# Side-chain replacements in a minibinder against a cAMP regulatory protein

The target is a cAMP regulatory protein from Anaerococcus, or possibly one domain of it.

Target sequence: MDLRQIPIFKNLSDEDLKTLTQKTKFEEKVFEKDMQIFTVGEVTGNMYYLIEGSILVYKIDPNGKRFIIRKFNKPSIFGEVYSYFEEAFDFSAQAETKCKVLIIHDFKKLFEINSPYNFLISYINLVSKKCLQLSRSNQITSQSTLRQKIAKYLLVHEENGLVKIDLSREEWADILATTRPSLSRELSKMIDDGLIEIKDKNIKIISRSKIADIT

Starting binder: HMTKAEQAVKLKQDIIDNLKDPDKLEKAIDAYEDFINKNPGAFDSGQLKLILAIVKYTLEQSRKNQ

Folding the sequences together gives this model.
């Protein structure tokens, strides 16, 4: 495959890619629907990149019930933190659809001496972007007052002061770890306080600075 | 006036800009680590630990090869 189709390799020279592919095994593998990519308790040392398809990340509770932690339905790196530190996964990854996955064996070897600086830069940038996206999600679900949770959600999802809510109030309440009646009451209070306006499925931020102060 | 996200991006960029200068890299790593420690729970700690481990290893190798 052309590795430069993958974002972390996009800007690497042929020499950089040759250096990296000589350090360890790069393997493209197809996982049919419902196949396991890795399971809880495994130590693989591999980095995984979803090229195509959809992956479910899940845990099994003490009663044997599966619950979904995350879904990857776009090209994404996964498993890299546990693999770099050679820790056992505390979750499982399963193909939801037929998937094409790049597996980089012995992932830690890519960062050993003589690794290309452009690869280090690309990787640091990718991880930083991923941290920013996850941080926005964590800020929404952190222990905050309901008003703070709503304010954080609005700032994360706004485009030119407008937030489109593609969720039902019940679904949105679930994301905010609250109830539908509590969410509705707090939204009404925020309207009354002149912080937001709501029309149909759109929320308009009246003052971004006042919303930011809440958070 | 900078948000925590903007500060994180700037601190990350300082690391990138100084990957080849061990003294400046060490200062950039220290600043990034200090920022992470002052903001527990604001960012995904696993990913931040990974960045720190990688850049600290890079610094160690640079100093061994002086």
């Amino acid at each position: 495959m052309d590795l430069r189709q993958i974002p972390i390799f996009k800007n690497l020279s042929d020499e950089d890619l040759k250096t990296l592919t000589q350090k360890t095994k790069f393997e493209e593998k197809v996982f049919e629907k419902d196949m396991q990519i890795f399971t809880v308790g495994e130590v693989t040392g591999n980095m995984y990149y979803l090229i195509e398809g959809s992956i479910l990340v899940y845990k099994i509770d003490p009663n044997g019930k599966r619950f979904i932690i995350r879904k990857f339905n776009k090209p994404s790196i996964f498993g890299e933190v546990y693999s770099y530190f050679e820790e056992a996964f505390d979750f499982s990854a399963q193909a939801e659809t037929k998937c094409k996955v790049l597996i980089i064996h012995d992932f830690k070897k890519l960062f050993e001496i003589n690794s290309p600086y452009n690869f280090l830069i690309s990787y640091i940038n990718l991880v930083s972007k991923k941290c920013l996206q996850l941080s926005r999600s964590n800020q929404i679900t952190s222990q905050s007052t309901l008003r703070q949770k709503i304010a954080k959600y609005l700032l994360v999802h706004e485009e030119n002061g407008l937030v489109k809510i593609d969720l039902s109030r019940e679904e949105w309440a679930d994301i905010l770890a609250t109830t539908r009646p509590s969410l509705s009451r707090e939204l009404s209070k925020m309207i009354d306080d002149g912080l937001i306006e709501i029309k149909d499925k759109n929320i308009k931020i009246i003052s971004r600075s006042k919303i930011a102060d809440i958070t | 006036h900078m948000t925590k996200a903007e500060q994180a991006v700037k601190l990350k960029q300082d690391i990138i800009d100084n990957l080849k200068d061990p003294d400046k890299l060490e200062k950039a790593i220290d600043a990034y680590e200090d920022f992470i420690n002052k903001n527990p729970g604001a960012f995904d700690s696993g990913q931040l630990k990974l960045i720190l481990a990688i850049v600290k290893y890079t610094l160690e190798q640079s100093r061994k090869n002086q």

All structures and binding effects described here are computed, not measured.

## Helix 3 and its neighbors

The first mutant, Thr58Leu/Asn65Ile, alters two residues of binder helix 3 that only graze target Leu120 and Ile113, respectively. The pair presumably makes binding inferior to that of the template, meaning the best design so far. No reliable bound structure emerges to explain why. Replacements are carried forward only when they improve on the template, so these are dropped.

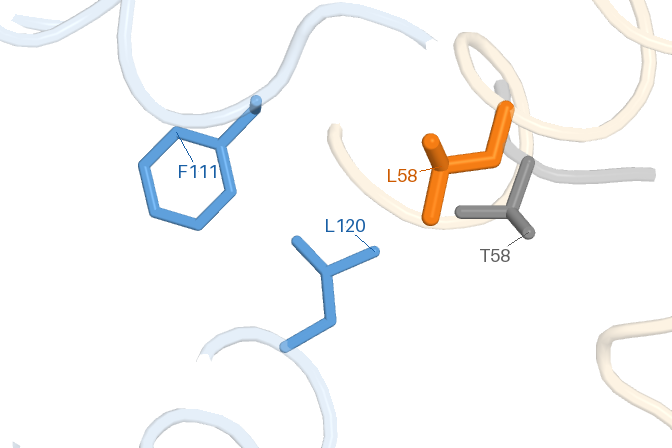
Thr58Leu near target Phe111 and Leu120, with the old side chain gray, the new one orange and target residues blue. Each close-up shows one of several predicted models, with close polar atoms joined by dashes; a bond that most other predictions lack is treated as absent in the text.

Gly41Asn/Leu50Pro changes a loop glycine with no steady contact and a leucine nestled among target Glu80, Val81, Tyr84, Phe85 and Tyr123. Predicted binding is far looser. Proline probably both disturbs helix 3 and fills this largely aromatic pocket poorly, although Asn41 may contribute.

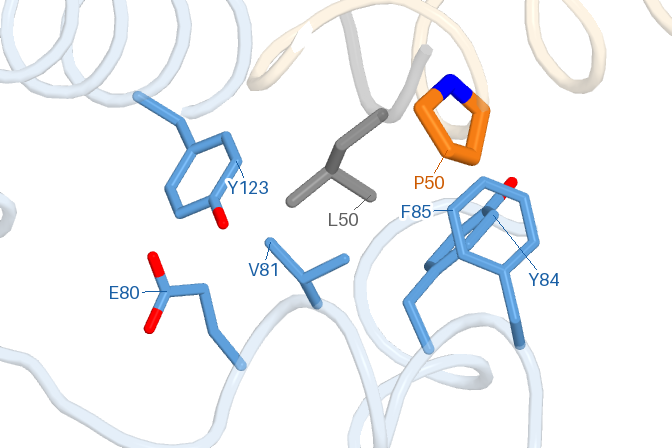
Leu50Pro, laid onto the template's pose, among target Val81, Tyr84, Phe85 and Tyr123.

In Gln47Lys/Ile51Val, both original residues touch target Val127, and the glutamine also meets target Val81 and hydrogen-bonds to Glu80. Bearing these replacements, the binder is expected to bind about as strongly as before, and the template stays. Lys47 forms a salt bridge with target Glu80, while Val51 touches target Ile124 and Val127, so similar contacts seem to stand in for the old ones.

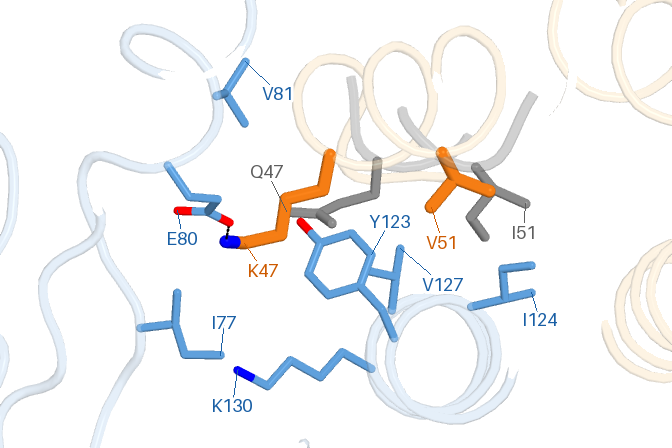
Gln47Lys/Ile51Val with target Glu80, Val81, Ile124 and Val127.

## Helix 1 and the loops

Ile16Phe/Asp44Thr replaces a helix 1 isoleucine lying against target Ile121 and Ile124, and a loop aspartate touching target Leu134. In the computed comparison, the template has a large advantage. A rigid ring may fit badly against the two isoleucines, but the effect of Thr44 cannot be separated.

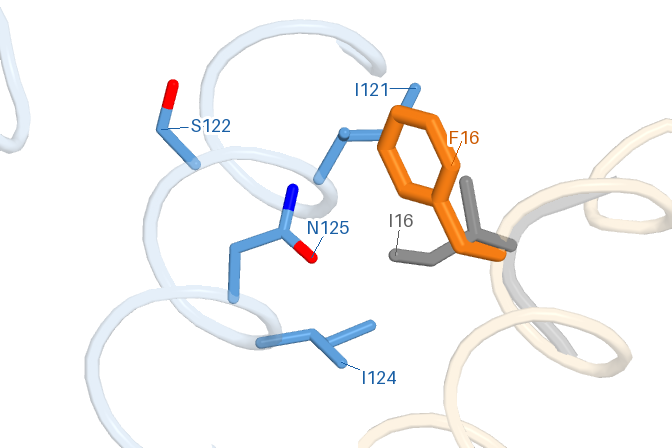
Ile16Phe, laid onto the template's pose, beside target Ile121 and Ile124.

Lys20Met/Tyr57Phe alters a loop lysine resting on target Tyr117 and a helix 3 tyrosine against target Phe111 and Glu112. The model suggests that affinity ends up far lower. Each replacement removes a polar group while roughly preserving size, so the charge, the hydroxyl or both may matter.

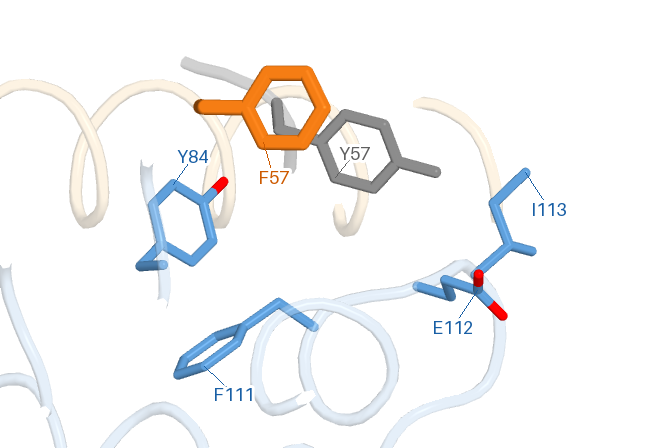
Tyr57Phe near target Tyr84, Phe111 and Glu112.

In Leu19Trp/Val55Trp, the original loop leucine touches target Tyr117 and Ile121, and the helix 3 valine touches target Ile124. The predicted result is a binder far inferior to the template. Two tryptophans are plausibly more than this hydrophobic surface can accommodate.

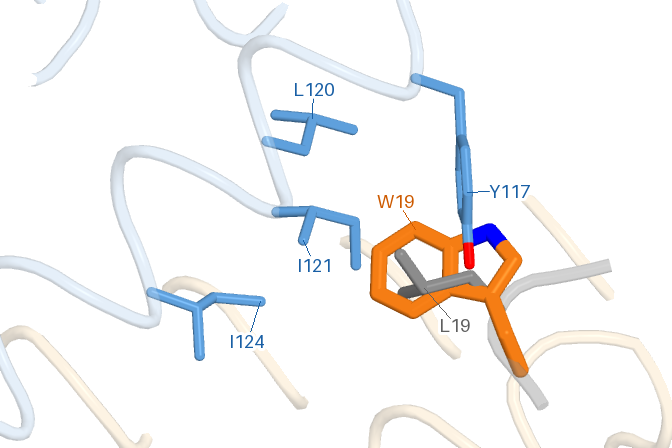
Leu19Trp with target Tyr117, Leu120, Ile121 and Ile124.

Lys12Tyr replaces a helix 1 lysine that lies along target Ile124 and Ser128 and hydrogen-bonds to Asn125. The modelled interaction is far looser, with no dependable bound arrangement. A broad, stiff ring may not fit where a slender aliphatic chain does.

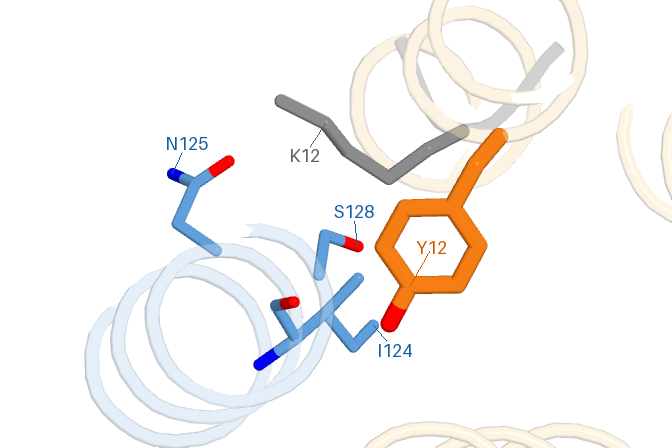
Lys12Tyr, laid onto the template's pose, beside target Ile124, Asn125 and Ser128.

Leu19Phe/Phe43Tyr changes the leucine beside target Tyr117 and Ile121, along with a loop phenylalanine touching target Ser135. With this pair, the binder is predicted to hold the target much less strongly. Both mutants with a ring at position 19 fare poorly, which suggests crowding, though neither isolates that replacement.

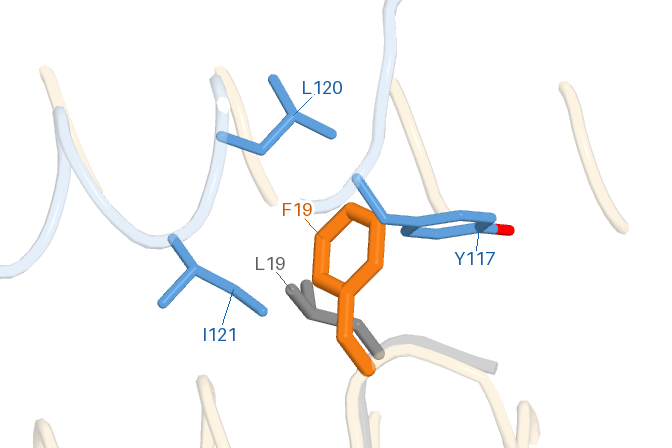
Leu19Phe, laid onto the template's pose, near target Tyr117, Leu120 and Ile121.

## The start of helix 3

Gln47Val replaces the glutamine that hydrogen-bonds to target Glu80 and touches Val81 and Val127. The predicted advantage goes to the template. Valine, branched close to the backbone, may sit awkwardly at this point in the helix, but no trustworthy structure confirms it.

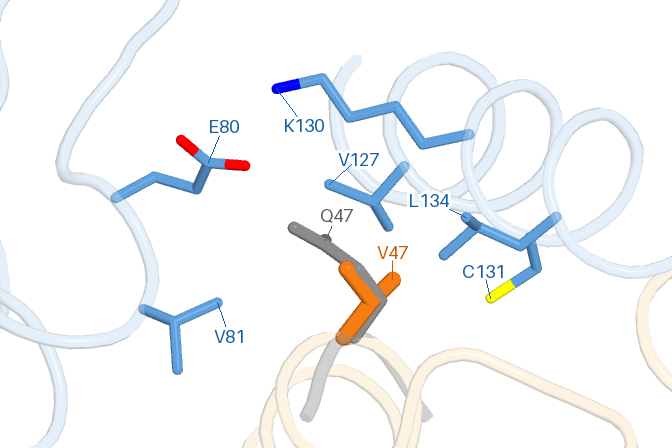
Gln47Val with target Glu80, Val81, Val127 and Lys130.

Gln47Asn/Leu50Tyr shortens that glutamine and enlarges the leucine facing target Tyr84, Phe85 and Tyr123. The model puts affinity far below the template's. Tyrosine may overfill the pocket or bury its hydroxyl, and the asparagine may add to the cost.

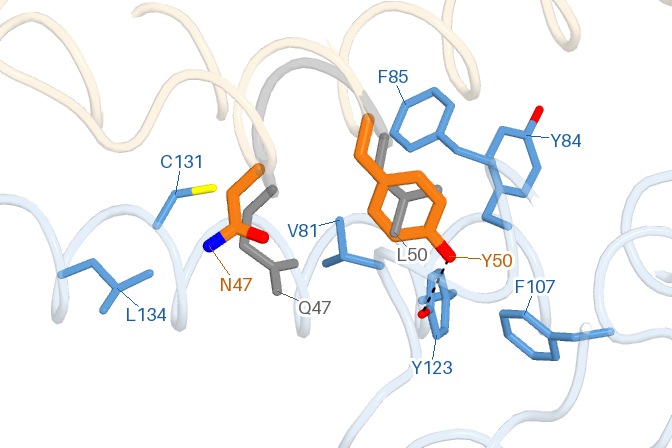
Gln47Asn/Leu50Tyr with target Val81, Tyr84, Phe85, Tyr123 and Cys131.

Lys49Glu/Leu50Lys reverses the charge of a residue touching target Phe85 and puts lysine in place of the same pocket leucine. As a binder, this mutant is expected to be far inferior. Burying a charge among nonpolar groups is costly and is a likely cause, though Glu49 is not tested alone.

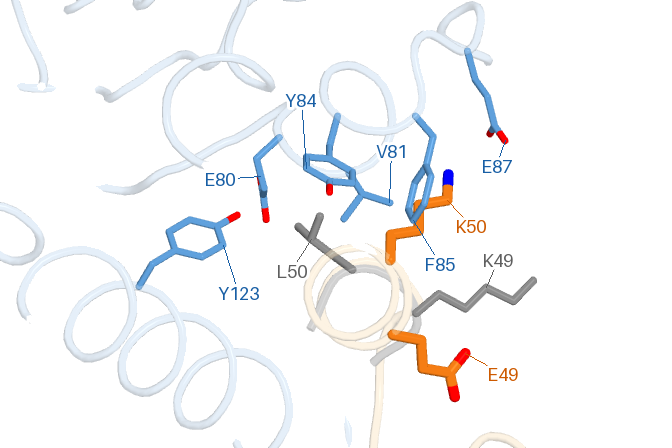
Lys49Glu/Leu50Lys, laid onto the template's pose, near target Glu80, Tyr84, Phe85 and Glu87.

## Along the target helix from Leu120 to Ser135

Ile16Ala trims the side chain lying against target Ile121 and Ile124. Binding is computed to be far looser. A lone methyl group probably cannot reach across both isoleucines, leaving hydrophobic surface uncovered.

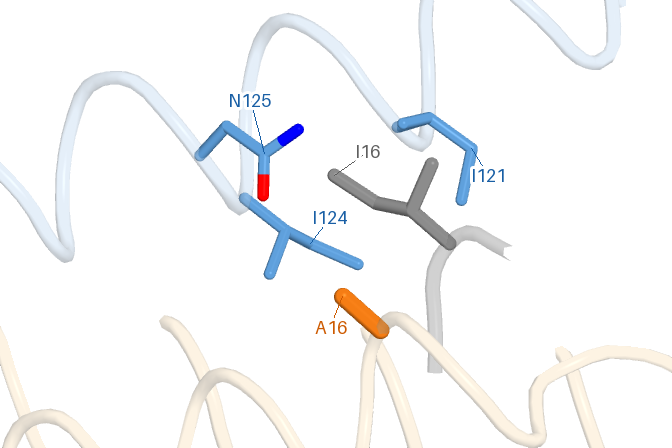
Ile16Ala beside target Ile121, Ile124 and Asn125.

Ala42Asp/Gln47Pro changes a loop alanine whose backbone hydrogen-bonds to target Ser135, and the glutamine bonded to target Glu80. Carrying both, the binder has roughly unchanged predicted strength, so the template remains. Asp42 only brushes target Ser135, Pro47 rests on target Val81, and binder Val55 loses contact with target Ile124. Proline is often tolerated in a helix's first turn, and the bond to Glu80 appears dispensable in this combination.

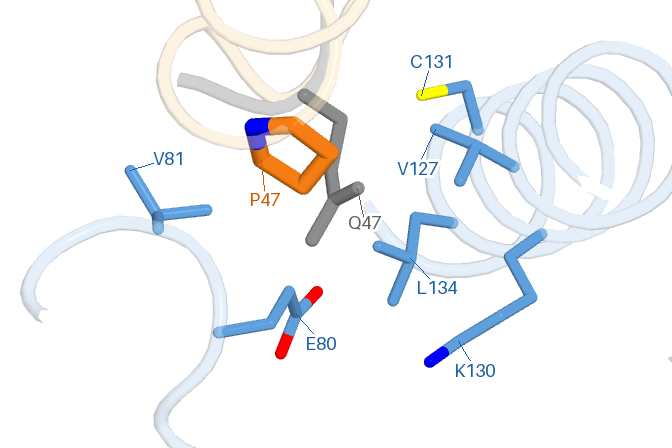
Gln47Pro with target Glu80, Val81 and Val127.

Thr58Leu, now alone, replaces the threonine that grazes target Leu120. The computed comparison favors the template by a wide margin. So light a contact does not explain the loss, though leucine may need more room than is available.

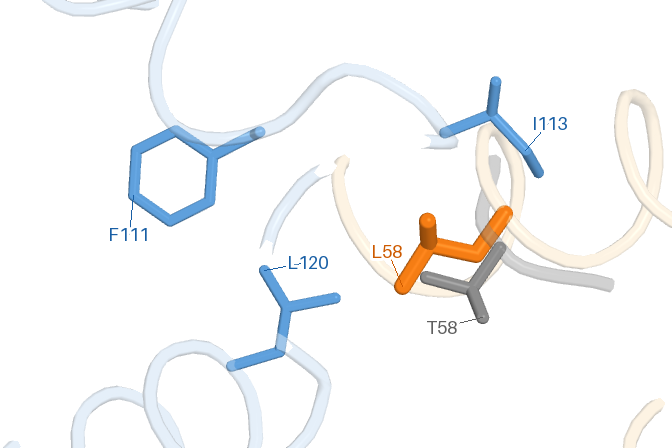
Thr58Leu near target Phe111, Ile113 and Leu120.

Ile16Met puts an unbranched chain in place of the isoleucine against target Ile121 and Ile124. The model suggests that this leaves affinity far lower. Taken with the alanine and phenylalanine mutants, the result implies that isoleucine's shape matters as well as its hydrophobicity.

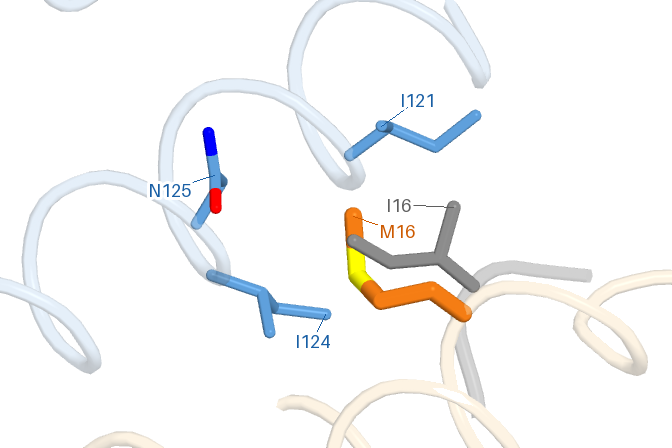
Ile16Met beside target Ile121, Ile124 and Asn125.

Ala8Leu enlarges a helix 1 residue that makes no persistent contact with the target. It is predicted to make the binder far superior, and this mutant becomes the template. Leu8 reaches target Leu132, probably extending the hydrophobic interface to a surface that alanine is too short to cover.

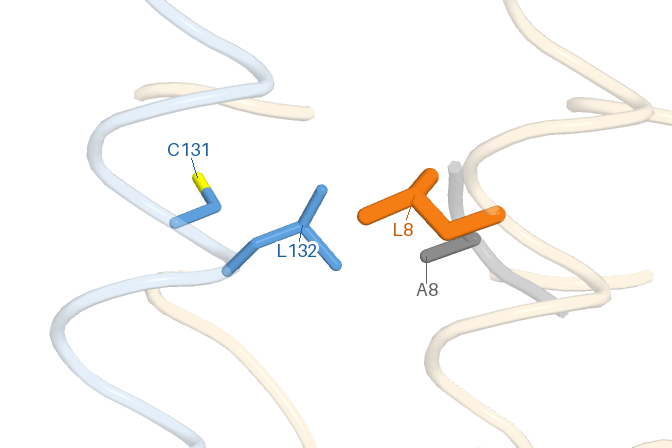
Ala8Leu with target Cys131 and Leu132.

## The aromatic pocket and the face of helix 1

Leu50Arg, made on the Leu8 template, replaces the leucine enclosed by target Val81, Tyr84, Phe85 and Tyr123. Predicted binding is far looser. Although target Glu80 is nearby, the pocket seems unable to accept a long, charged side chain.

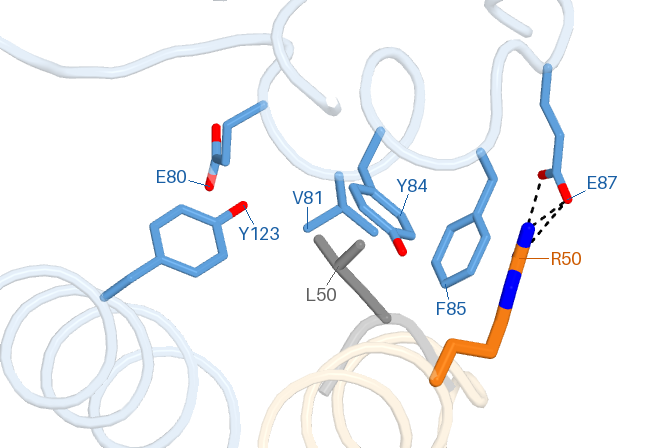
Leu50Arg among target Glu80, Val81, Tyr84, Phe85 and Tyr123.

Leu8Met/Lys12Leu changes the leucine touching target Leu132 and the lysine that meets target Ile124, Asn125 and Ser128. Bearing both replacements, the binder is expected to bind more strongly, and both are kept. Leu12 lies against target Ile124 without the hydrogen bond to Asn125, while Met8 has no steady contact.

Elsewhere, binder Val9 gains contact with target Ser128, and target Lys130 forms a salt bridge with binder Asp44 and a hydrogen bond with binder Gln47. Binder Phe43, Leu48 and Ile54 lose their respective contacts with target Ser135, Cys131 and Tyr123. The gain may reflect a resettling of the interface, and neither replacement can be credited alone.

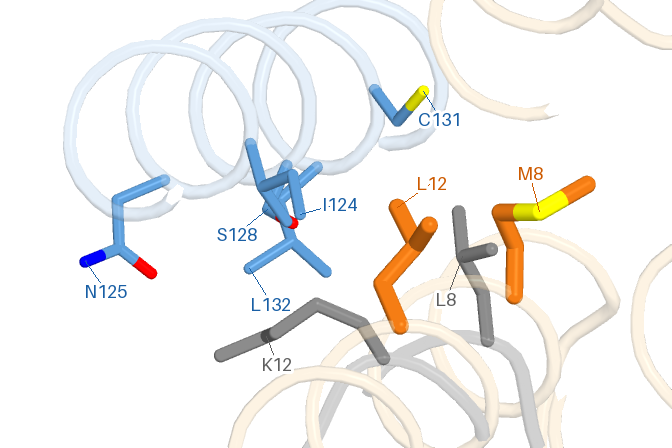
Leu8Met/Lys12Leu with target Ile124, Asn125, Ser128 and Leu132.

## The whole interface

The best design carries Ala8Met/Lys12Leu relative to the start and is predicted to bind far better than the starting binder.

Its sequence: HMTKAEQMVKLLQDIIDNLKDPDKLEKAIDAYEDFINKNPGAFDSGQLKLILAIVKYTLEQSRKNQ

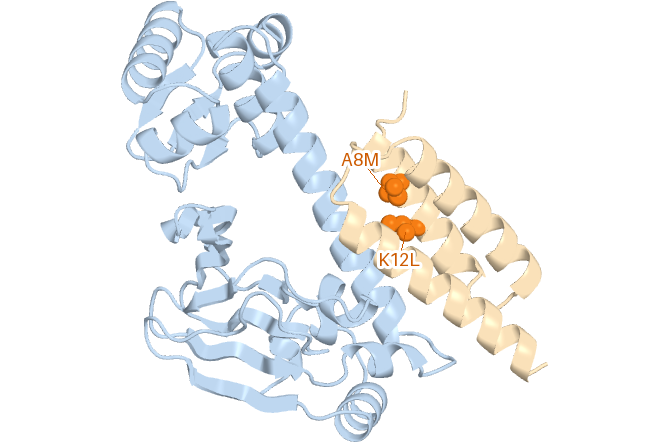
The final complex, with the target pale blue, the binder pale orange, and Met8 and Leu12 as orange spheres.

The predictions favor a closely fitted, mostly aliphatic binding face. On helix 3, Leu50 sits against target Val81, Tyr84 and Tyr123, supported by Ile51 and Ile54. On helix 1 and the following loop, Leu12, Ile16 and Leu19 cover target Ile121 and Ile124. Hydrophobic contact with target Leu132 also appears useful, supplied by Leu8 in one template and by Ala5 and Val9 in the best design. At the polar edge, Asp44 and Gln47 engage target Lys130, and Gln47 also bonds to target Glu80. Position 47 tolerates lysine or proline in the pairs tested, but valine alone is disfavored.

The predictions argue against arginine at binder position 50, alanine or methionine at 16, tyrosine at 12 and leucine at 58. Less certainly, since the evidence comes from paired replacements, they also disfavor proline, tyrosine or lysine at 50, aromatic rings at 16, 19 and 55, and removing the polar groups of Lys20 and Tyr57 together.